# Mutating a minibinder against archaeal ribosomal protein eS6

The target is the small ribosomal subunit protein eS6 from Archaea.

Target sequence: MAQFKLVISDTKGRTISQELKDRAAQPLVGSRIGSIIDASIIGVAGGKLKITGGSDKSGTPMRGDVHGGVKKYVLLSTGVGNRSEARMRKLVRGNMVTEEIYQLNCMLIEGTLPQKQQATEAAAAPETITAAESAKKKK

Starting binder sequence: GPPTEAERENAREDAENIIEQLEDMREEGVDPRKVDEYMREARALRAAADREPREAKRRLSRVSDEVVALREEFDAEEAARRHQ

A model of the two together, with the target as the first chain:
């Protein structure tokens, strides 16, 4: 059962987000970073979406140069401190869209982004939510 | 619906990725009993991918999470030992 949060940008720098679930999400499953999908899945008839990246439900980022749909540690130390034997490994997710993915970043390369007009005052922003989010409740 | 060849290739790719990770972990001395168990499972799932690639991919995803966790345990122990 696939469910994705799409973050869609266009070539003019506008960005929207849209959730797809189940049947609507199916065309994305099995796609890879770089795949081009018919934008009708977000209501843009005749448009084209390009998958540019994403992250899984654990927050692990996808990488386009890592094949597959699983996690793996890759060496990312890009030569920094290369006199060192200590390699820096970073956990990444492969480039394939699977049910483990939470967010997909897309570029609308053909078509026009729909305008979201549901921005009502229901989202009156309590300015301290971010501070509460960092509250240390824990341990 | 019937599986496609792309689905089979994708599942085999995931299994091969996990097998490669396990081979590296074996060379590094990560818990050989668990590495061998995961290796057997990943190889069995690679073979199963020809007939049931969607199920194989789901199980490989779980194996991947466990293999990553095993790697993390080993790395943490190495870091603690290096501090000593």
């Amino acid at each position: 059962m696939a469910q994705f949060k799409l973050v869609i940008s266009d070539t003019k720098g506008r960005t929207i987000s849209q959730e797809l679930k189940d049947r609507a999400a199916q065309p994305l499953v099995g796609s890879r970073i770089g795949s081009i999908i018919d934008a009708s899945i977000i209501g843009v008839a005749g448009g084209k979406l390009k998958i540019t990246g994403g992250s899984d439900k654990s927050g692990t980022p996808m990488r386009g140069d890592v094949h597959g749909g699983v996690k793996k540690y890759v060496l990312l130390s890009t030569g920094v401190g290369n006199r060192s034997e200590a390699r820096m490994r970073k956990l990444v997710r492969g480039n394939m869209v699977t049910e483990e993915i939470y967010q997909l970043n897309c570029m609308l390369i053909e078509g026009t982004l729909p305008q979201k007009q549901q921005a009502t005052e229901a989202a009156a922003a309590p300015e301290t939510i971010t501070a509460a989010e960092s509250a240390k409740k824990k341990k | 619906g019937p599986p496609t060849e792309a689905e089979r290739e994708n599942a085999r790719e995931d299994a091969e990725n996990i097998i490669e990770q396990l081979e590296d972990m074996r060379e590094e001395g990560v818990d050989p009993r668990k590495v061998d168990e995961y290796m057997r499972e990943a190889r069995a799932l690679r073979a199963a991918a020809d007939r049931e690639p969607r199920e194989a991919k789901r199980r490989l995803s779980r194996v991947s999470d466990e293999v990553v966790a095993l790697r993390e345990e080993f790395d943490a122990e190495e870091a603690a030992r290096r501090h000593q």

All structures here, and all verdicts on whether a mutation helps or harms binding, come from computation rather than measurement.

## Helix 1 and the target's R89, R32 and H67–V70 loop

The first mutant carries E28K in the binder's helix 1, and its predicted affinity is much lower than that of the starting design. E28 forms a salt bridge with R89, on a strand of the target. Lysine puts a positive charge opposite that arginine, and repulsion may be why the mutant cannot be placed reliably on the target.

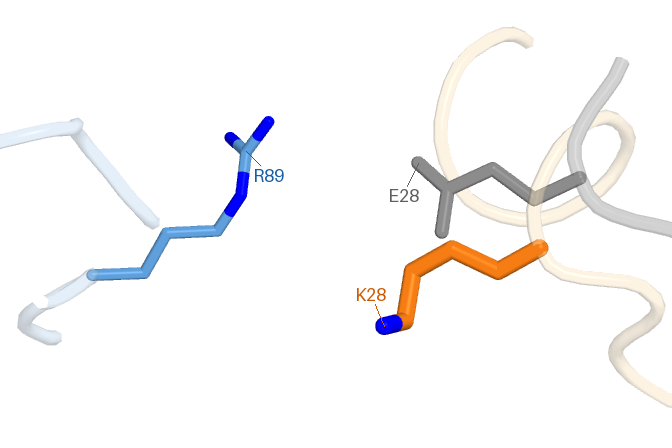
E28K beside target R89, with the old side chain in gray, the new one in orange and target residues in blue. Dashes in these pictures mark polar contacts in a single prediction; the description keeps to bonds found in a majority of the models.

Combining D14F, K57D and V67A is predicted to be strongly deleterious. Binder D14 hydrogen-bonds to the backbone of target G69 and rests against G69 and V70. In helix 3, K57 only grazes the target, and V67 makes no lasting contact. The mutant has no dependable binding mode, and this comparison cannot separate the three mutations.

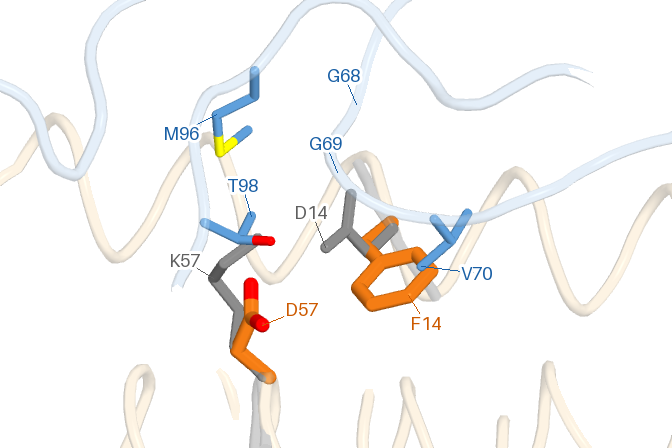
D14F and K57D laid onto the earlier design's pose, near target G69, V70, M96 and T98.

With E13M, predicted affinity is lower. Methionine keeps the glutamate's packing against target H67 and G68 but gives up its salt bridge with target R32. A new salt bridge between binder E20 and target K72 apparently does not make up the difference.

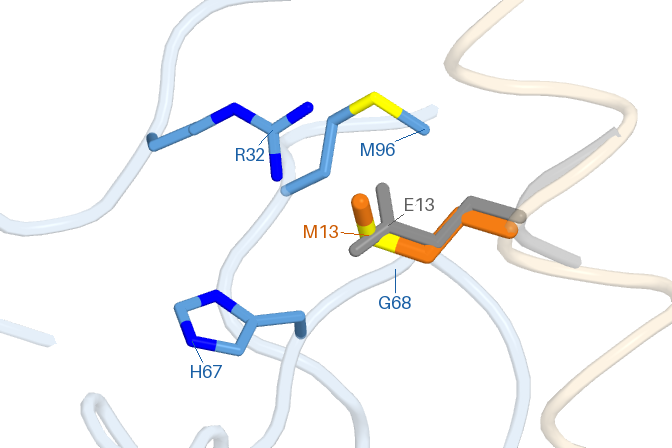
E13M with target R32, H67, G68 and M96.

The mutant with N17Y, S64D and E72Y has much lower predicted affinity. All three original residues make hydrogen bonds: N17 to the backbone of target H67, S64 to the backbone of target K71, and E72 to target Y73. Two bulky rings and a relocated charge could disturb these, but the modelled complex is too uncertain to show how.

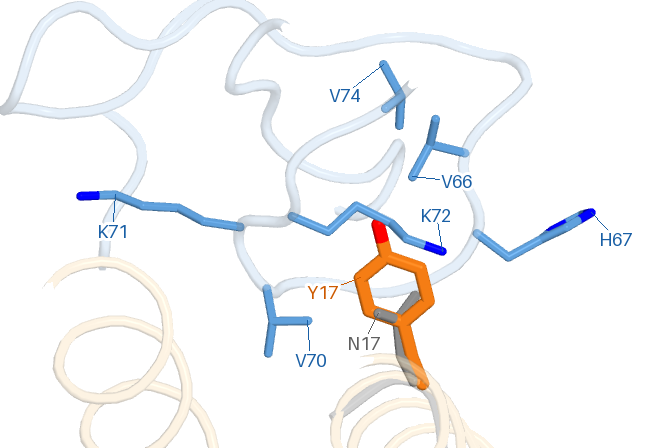
N17Y laid onto the earlier design's pose, near target H67, V70, K71 and K72.

D14F alone is predicted to be strongly deleterious, again leaving no convincing bound arrangement. Phenylalanine cannot make the aspartate's hydrogen bond to the backbone of target G69, and its ring is probably too large to sit so close to the loop. This mutation could by itself account for the earlier triple mutant that contains it.

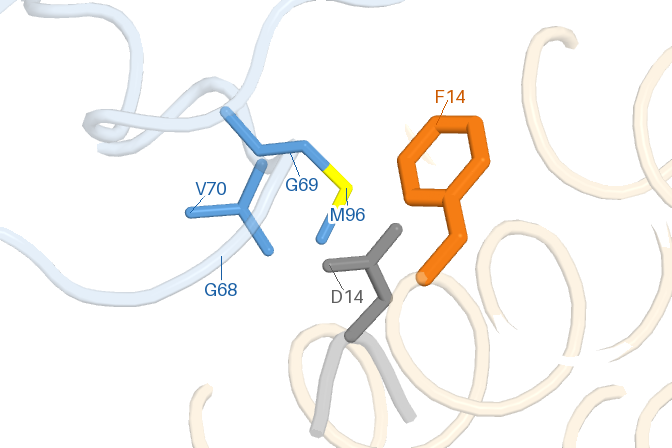
D14F with target G68, G69, V70 and M96.

## Around the target's M96, T98 and E100

Still in the starting design, K57T lowers predicted affinity. The lysine brushes target G69, M96 and T98, whereas threonine makes no sustained contact, and binder S61 loses its hydrogen bond to target E100. Length or positive charge seems to matter here even though the lysine's contacts are faint.

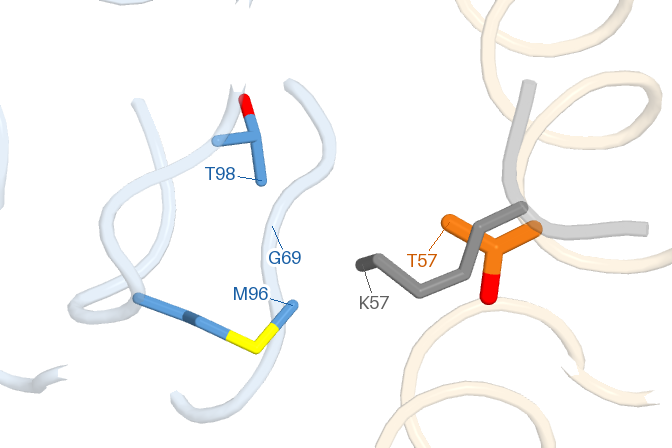
K57T with target G69, M96 and T98.

Predicted affinity is much lower for E13N. Shorter than glutamate and uncharged, asparagine cannot keep the salt bridge with target R32 and may also fall short of target H67 and G68. That would explain why it fares worse than methionine, though there is no trustworthy model of the complex to confirm it.

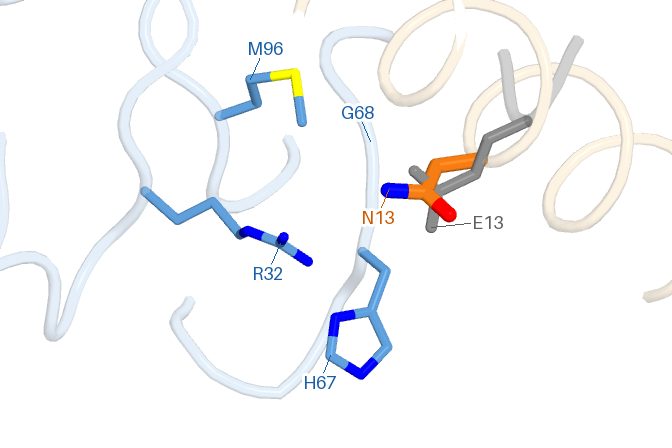
E13N with target R32, H67, G68 and M96.

N10E is predicted to be deleterious. The glutamate still lies against target M96, but the asparagine's hydrogen bond to target R32 disappears and no salt bridge replaces it. Opposite charges need suitable geometry to pair, and the longer side chain may fit this spot poorly.

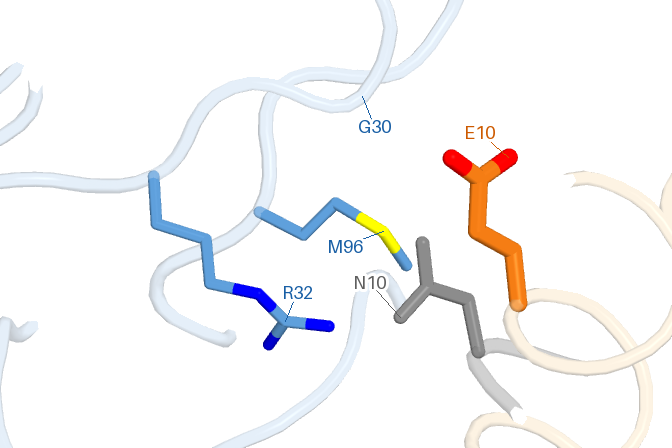
N10E with target G30, R32 and M96.

With K57R, predicted affinity is higher, and this mutant becomes the best design so far. Where lysine only skims the surface, arginine settles against target T98 and forms a salt bridge with target E100. Both residues are positive, so the gain probably comes from the longer reach of arginine and its broad guanidinium group, which pairs well with a carboxylate.

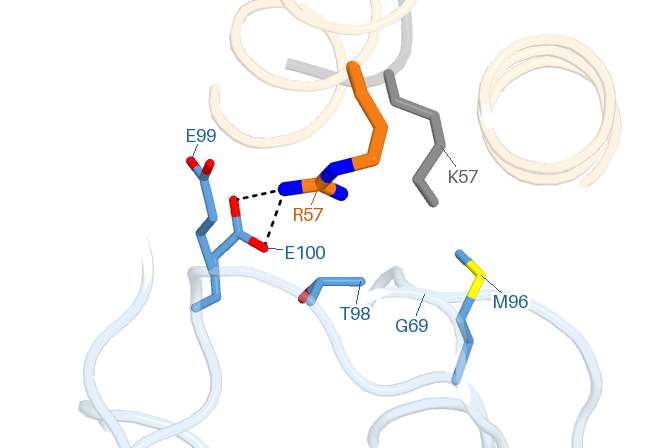
K57R with target G69, M96, T98, E99 and E100.

## Along the target's H67–V70 loop

Added to the K57R design, D14S is predicted to be beneficial and is carried forward. Serine keeps the hydrogen bond to the backbone of target G69 while shedding the aspartate's packing against G69 and V70. Elsewhere, binder E13 gains contact with target M96, and binder R57 loses its packing against target T98. Together with D14F, this suggests a tight spot that suits a small polar side chain.

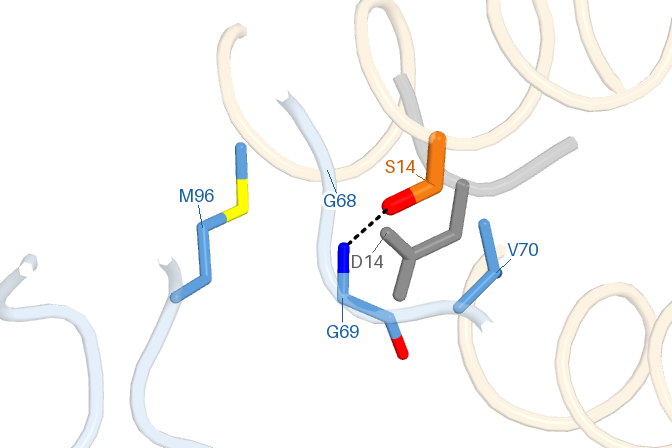
D14S with target G68, G69, V70 and M96.

The next mutant adds N10D, E13Y and N17T, and its predicted affinity is higher, so all three join K57R and D14S in the best design so far. D10 stays against target M96 and gains a hydrogen bond to the backbone of target G69. Y13 trades the salt bridge with target R32 and the contact with M96 for packing against target H67. T17 keeps the asparagine's contacts with the target's H67 backbone and V70, and also touches target K72.

Nearby contacts shift as well. Binder S14 now meets target V70, binder E20 forms a salt bridge with target K72, and binder Q21 moves its hydrogen bond from the backbone of target K71 to that of Y73. No single mutation can be credited, but in this combination the salt bridge from position 13 is dispensable.

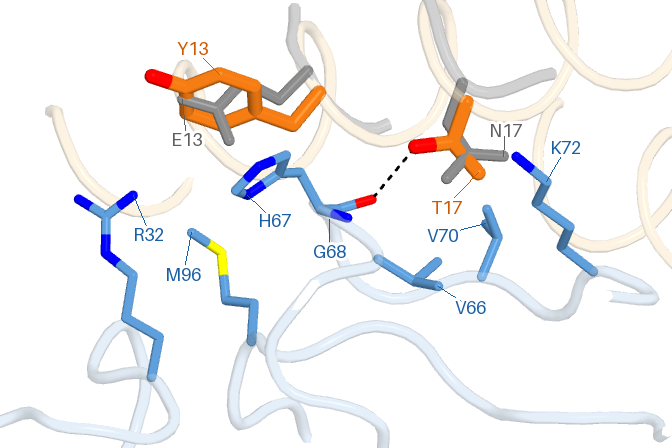
N17T and E13Y with target R32, H67, V70, K72 and M96.

Against this new design, Y13S, S14N and S64N together are predicted to be deleterious. S13 hardly reaches target H67, where the tyrosine rests. Both asparagines keep their hydrogen bonds to the target backbone and add packing, and binder Q21 regains its bond to target K71. However, binder D10 and R57 both lose hydrogen bonds to the backbone of target G69, and R57 no longer lies against it. The missing ring or crowding along the loop could each be responsible.

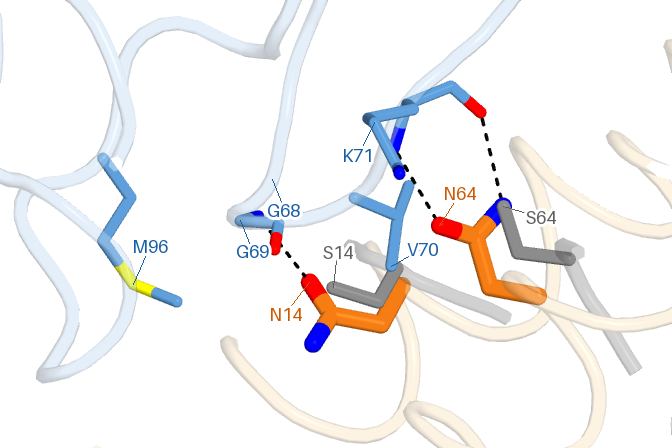
S14N and S64N with target G68, G69, V70, K71 and M96.

## The target's V70 and K71–Y73 strand

Q21V gives much lower predicted affinity than the best design so far. Valine still touches target K72, but its side chain cannot hydrogen-bond to the backbone of target Y73. In helix 3, R57 loses its contacts with target G69 and moves away from target R93, while D65 approaches the like-charged target E100. The glutamine's bond may help hold the whole binder in register.

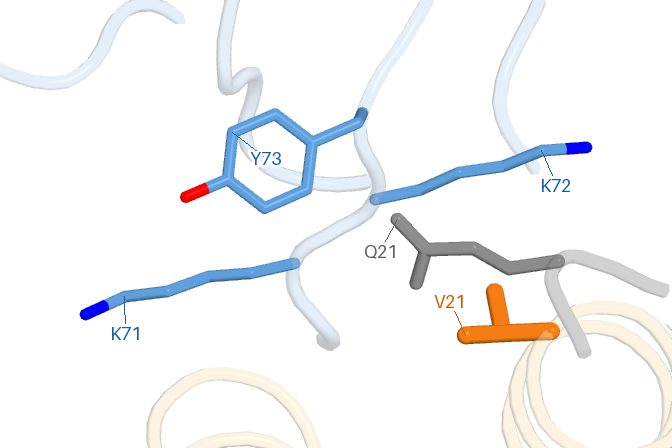
Q21V with target K71, K72 and Y73.

Q21V combined with D65G and D75S is also predicted to be strongly deleterious, and no clear binding mode emerges. Besides the glutamine's hydrogen bond, the mutations remove the salt bridges from D65 to target K71 and from D75 to target R89. Glycine also tends to destabilize helices. Since Q21V is so costly alone, the share of the other two is unknown.

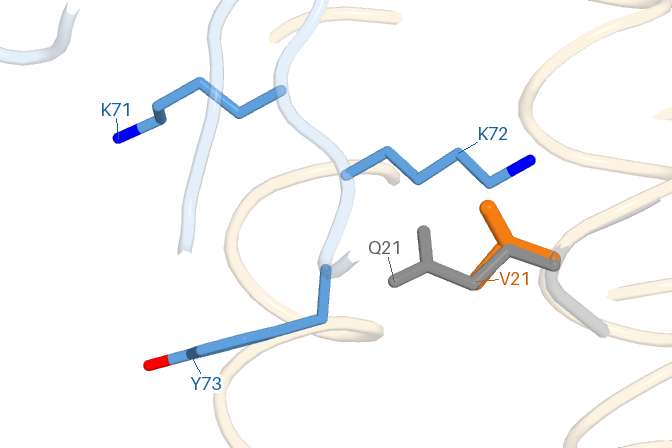
Q21V from the triple mutant laid onto the earlier design's pose, with target K71, K72 and Y73.

For I18F, predicted affinity is far lower. Isoleucine makes a hydrophobic contact with target V70, while the larger phenylalanine finds no stable contact at all. Binder D10 loses its hydrogen bond to target G69, and binder R57 its salt bridge with target E100. The rigid ring presumably fits poorly and shifts the helices.

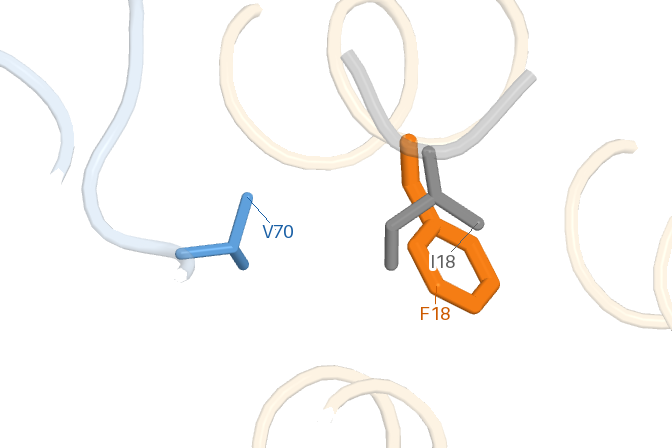
I18F with target V70.

T17K sharply lowers predicted affinity and leaves the binder's placement unresolved. Threonine hydrogen-bonds to the backbone of target H67 and nestles against target V70 and K72. Lysine is probably too long for that arrangement, and it would bring a positive charge close to target K72.

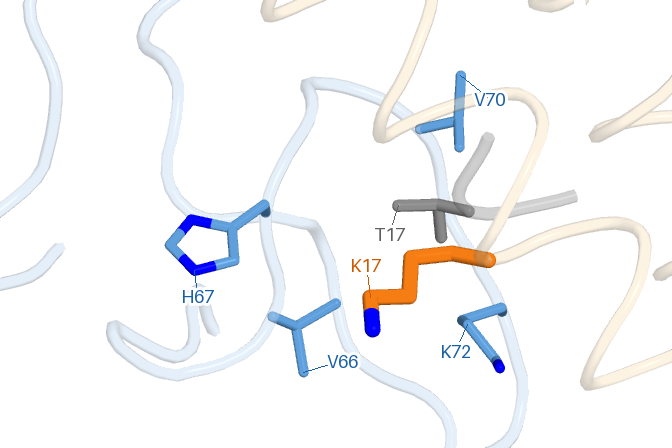
T17K with target V66, H67, V70 and K72.

Q21M is predicted to be highly deleterious. Methionine is close to glutamine in size and stays against target K72, yet the hydrogen bond to the backbone of target Y73 is gone, and binder V68 loses contact with target K71. With both a short and a long nonpolar replacement faring badly, the amide is the likely key at this position.

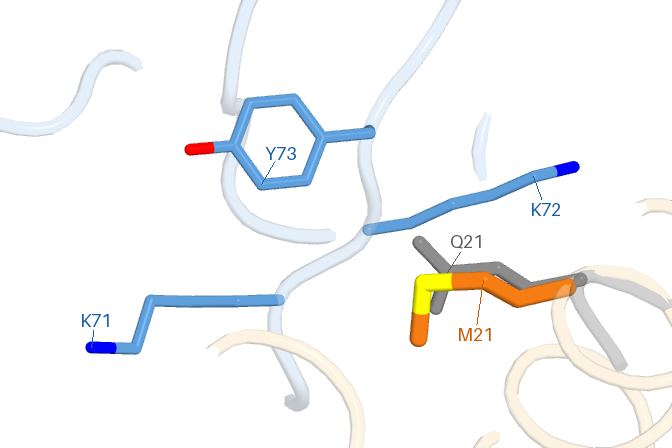
Q21M with target K71, K72 and Y73.

## The whole interface

The best design overall carries N10D, E13Y, D14S, N17T and K57R. Its predicted affinity is much higher than that of the starting design, and its interface is modelled with confidence.

Final binder sequence: GPPTEAEREDARYSAETIIEQLEDMREEGVDPRKVDEYMREARALRAAADREPREARRRLSRVSDEVVALREEFDAEEAARRHQ

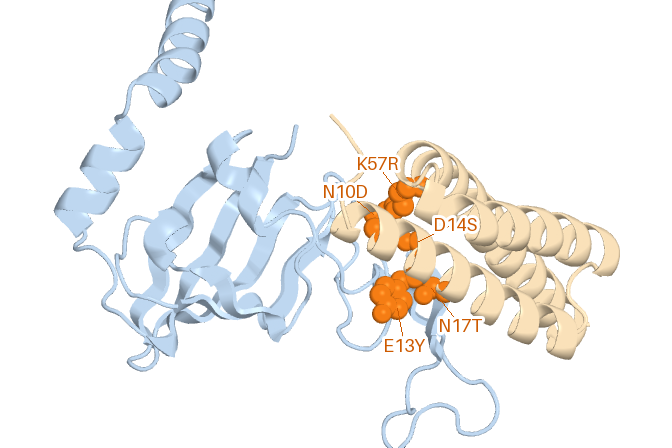
The final complex, with the target in pale blue, the binder in pale orange and the side chains that differ from the start as orange spheres.

The predictions favor a binder that hydrogen-bonds to the target's backbone from H67 to Y73, through positions 10, 14, 17, 21, 57 and 64. They prefer a small polar serine at 14, glutamine at 21, and arginine at 57, which also reaches target E100. Aspartate at 10, tyrosine at 13 and threonine at 17 are favored as a set. Isoleucine at 18 supplies hydrophobic contact with target V70, and the surrounding acidic residues at 9, 20, 28, 65 and 75 meet the target's arginines and lysines, though of those acids only E28 is tested alone.

The predictions disfavor phenylalanine at binder position 14 or 18, lysine at 17 or 28, nonpolar side chains at 21, threonine at 57 and glutamate at 10, as well as methionine or asparagine in place of E13. On this largely basic surface, they reward side chains with the size and polarity to meet the backbone, backed by complementary charges.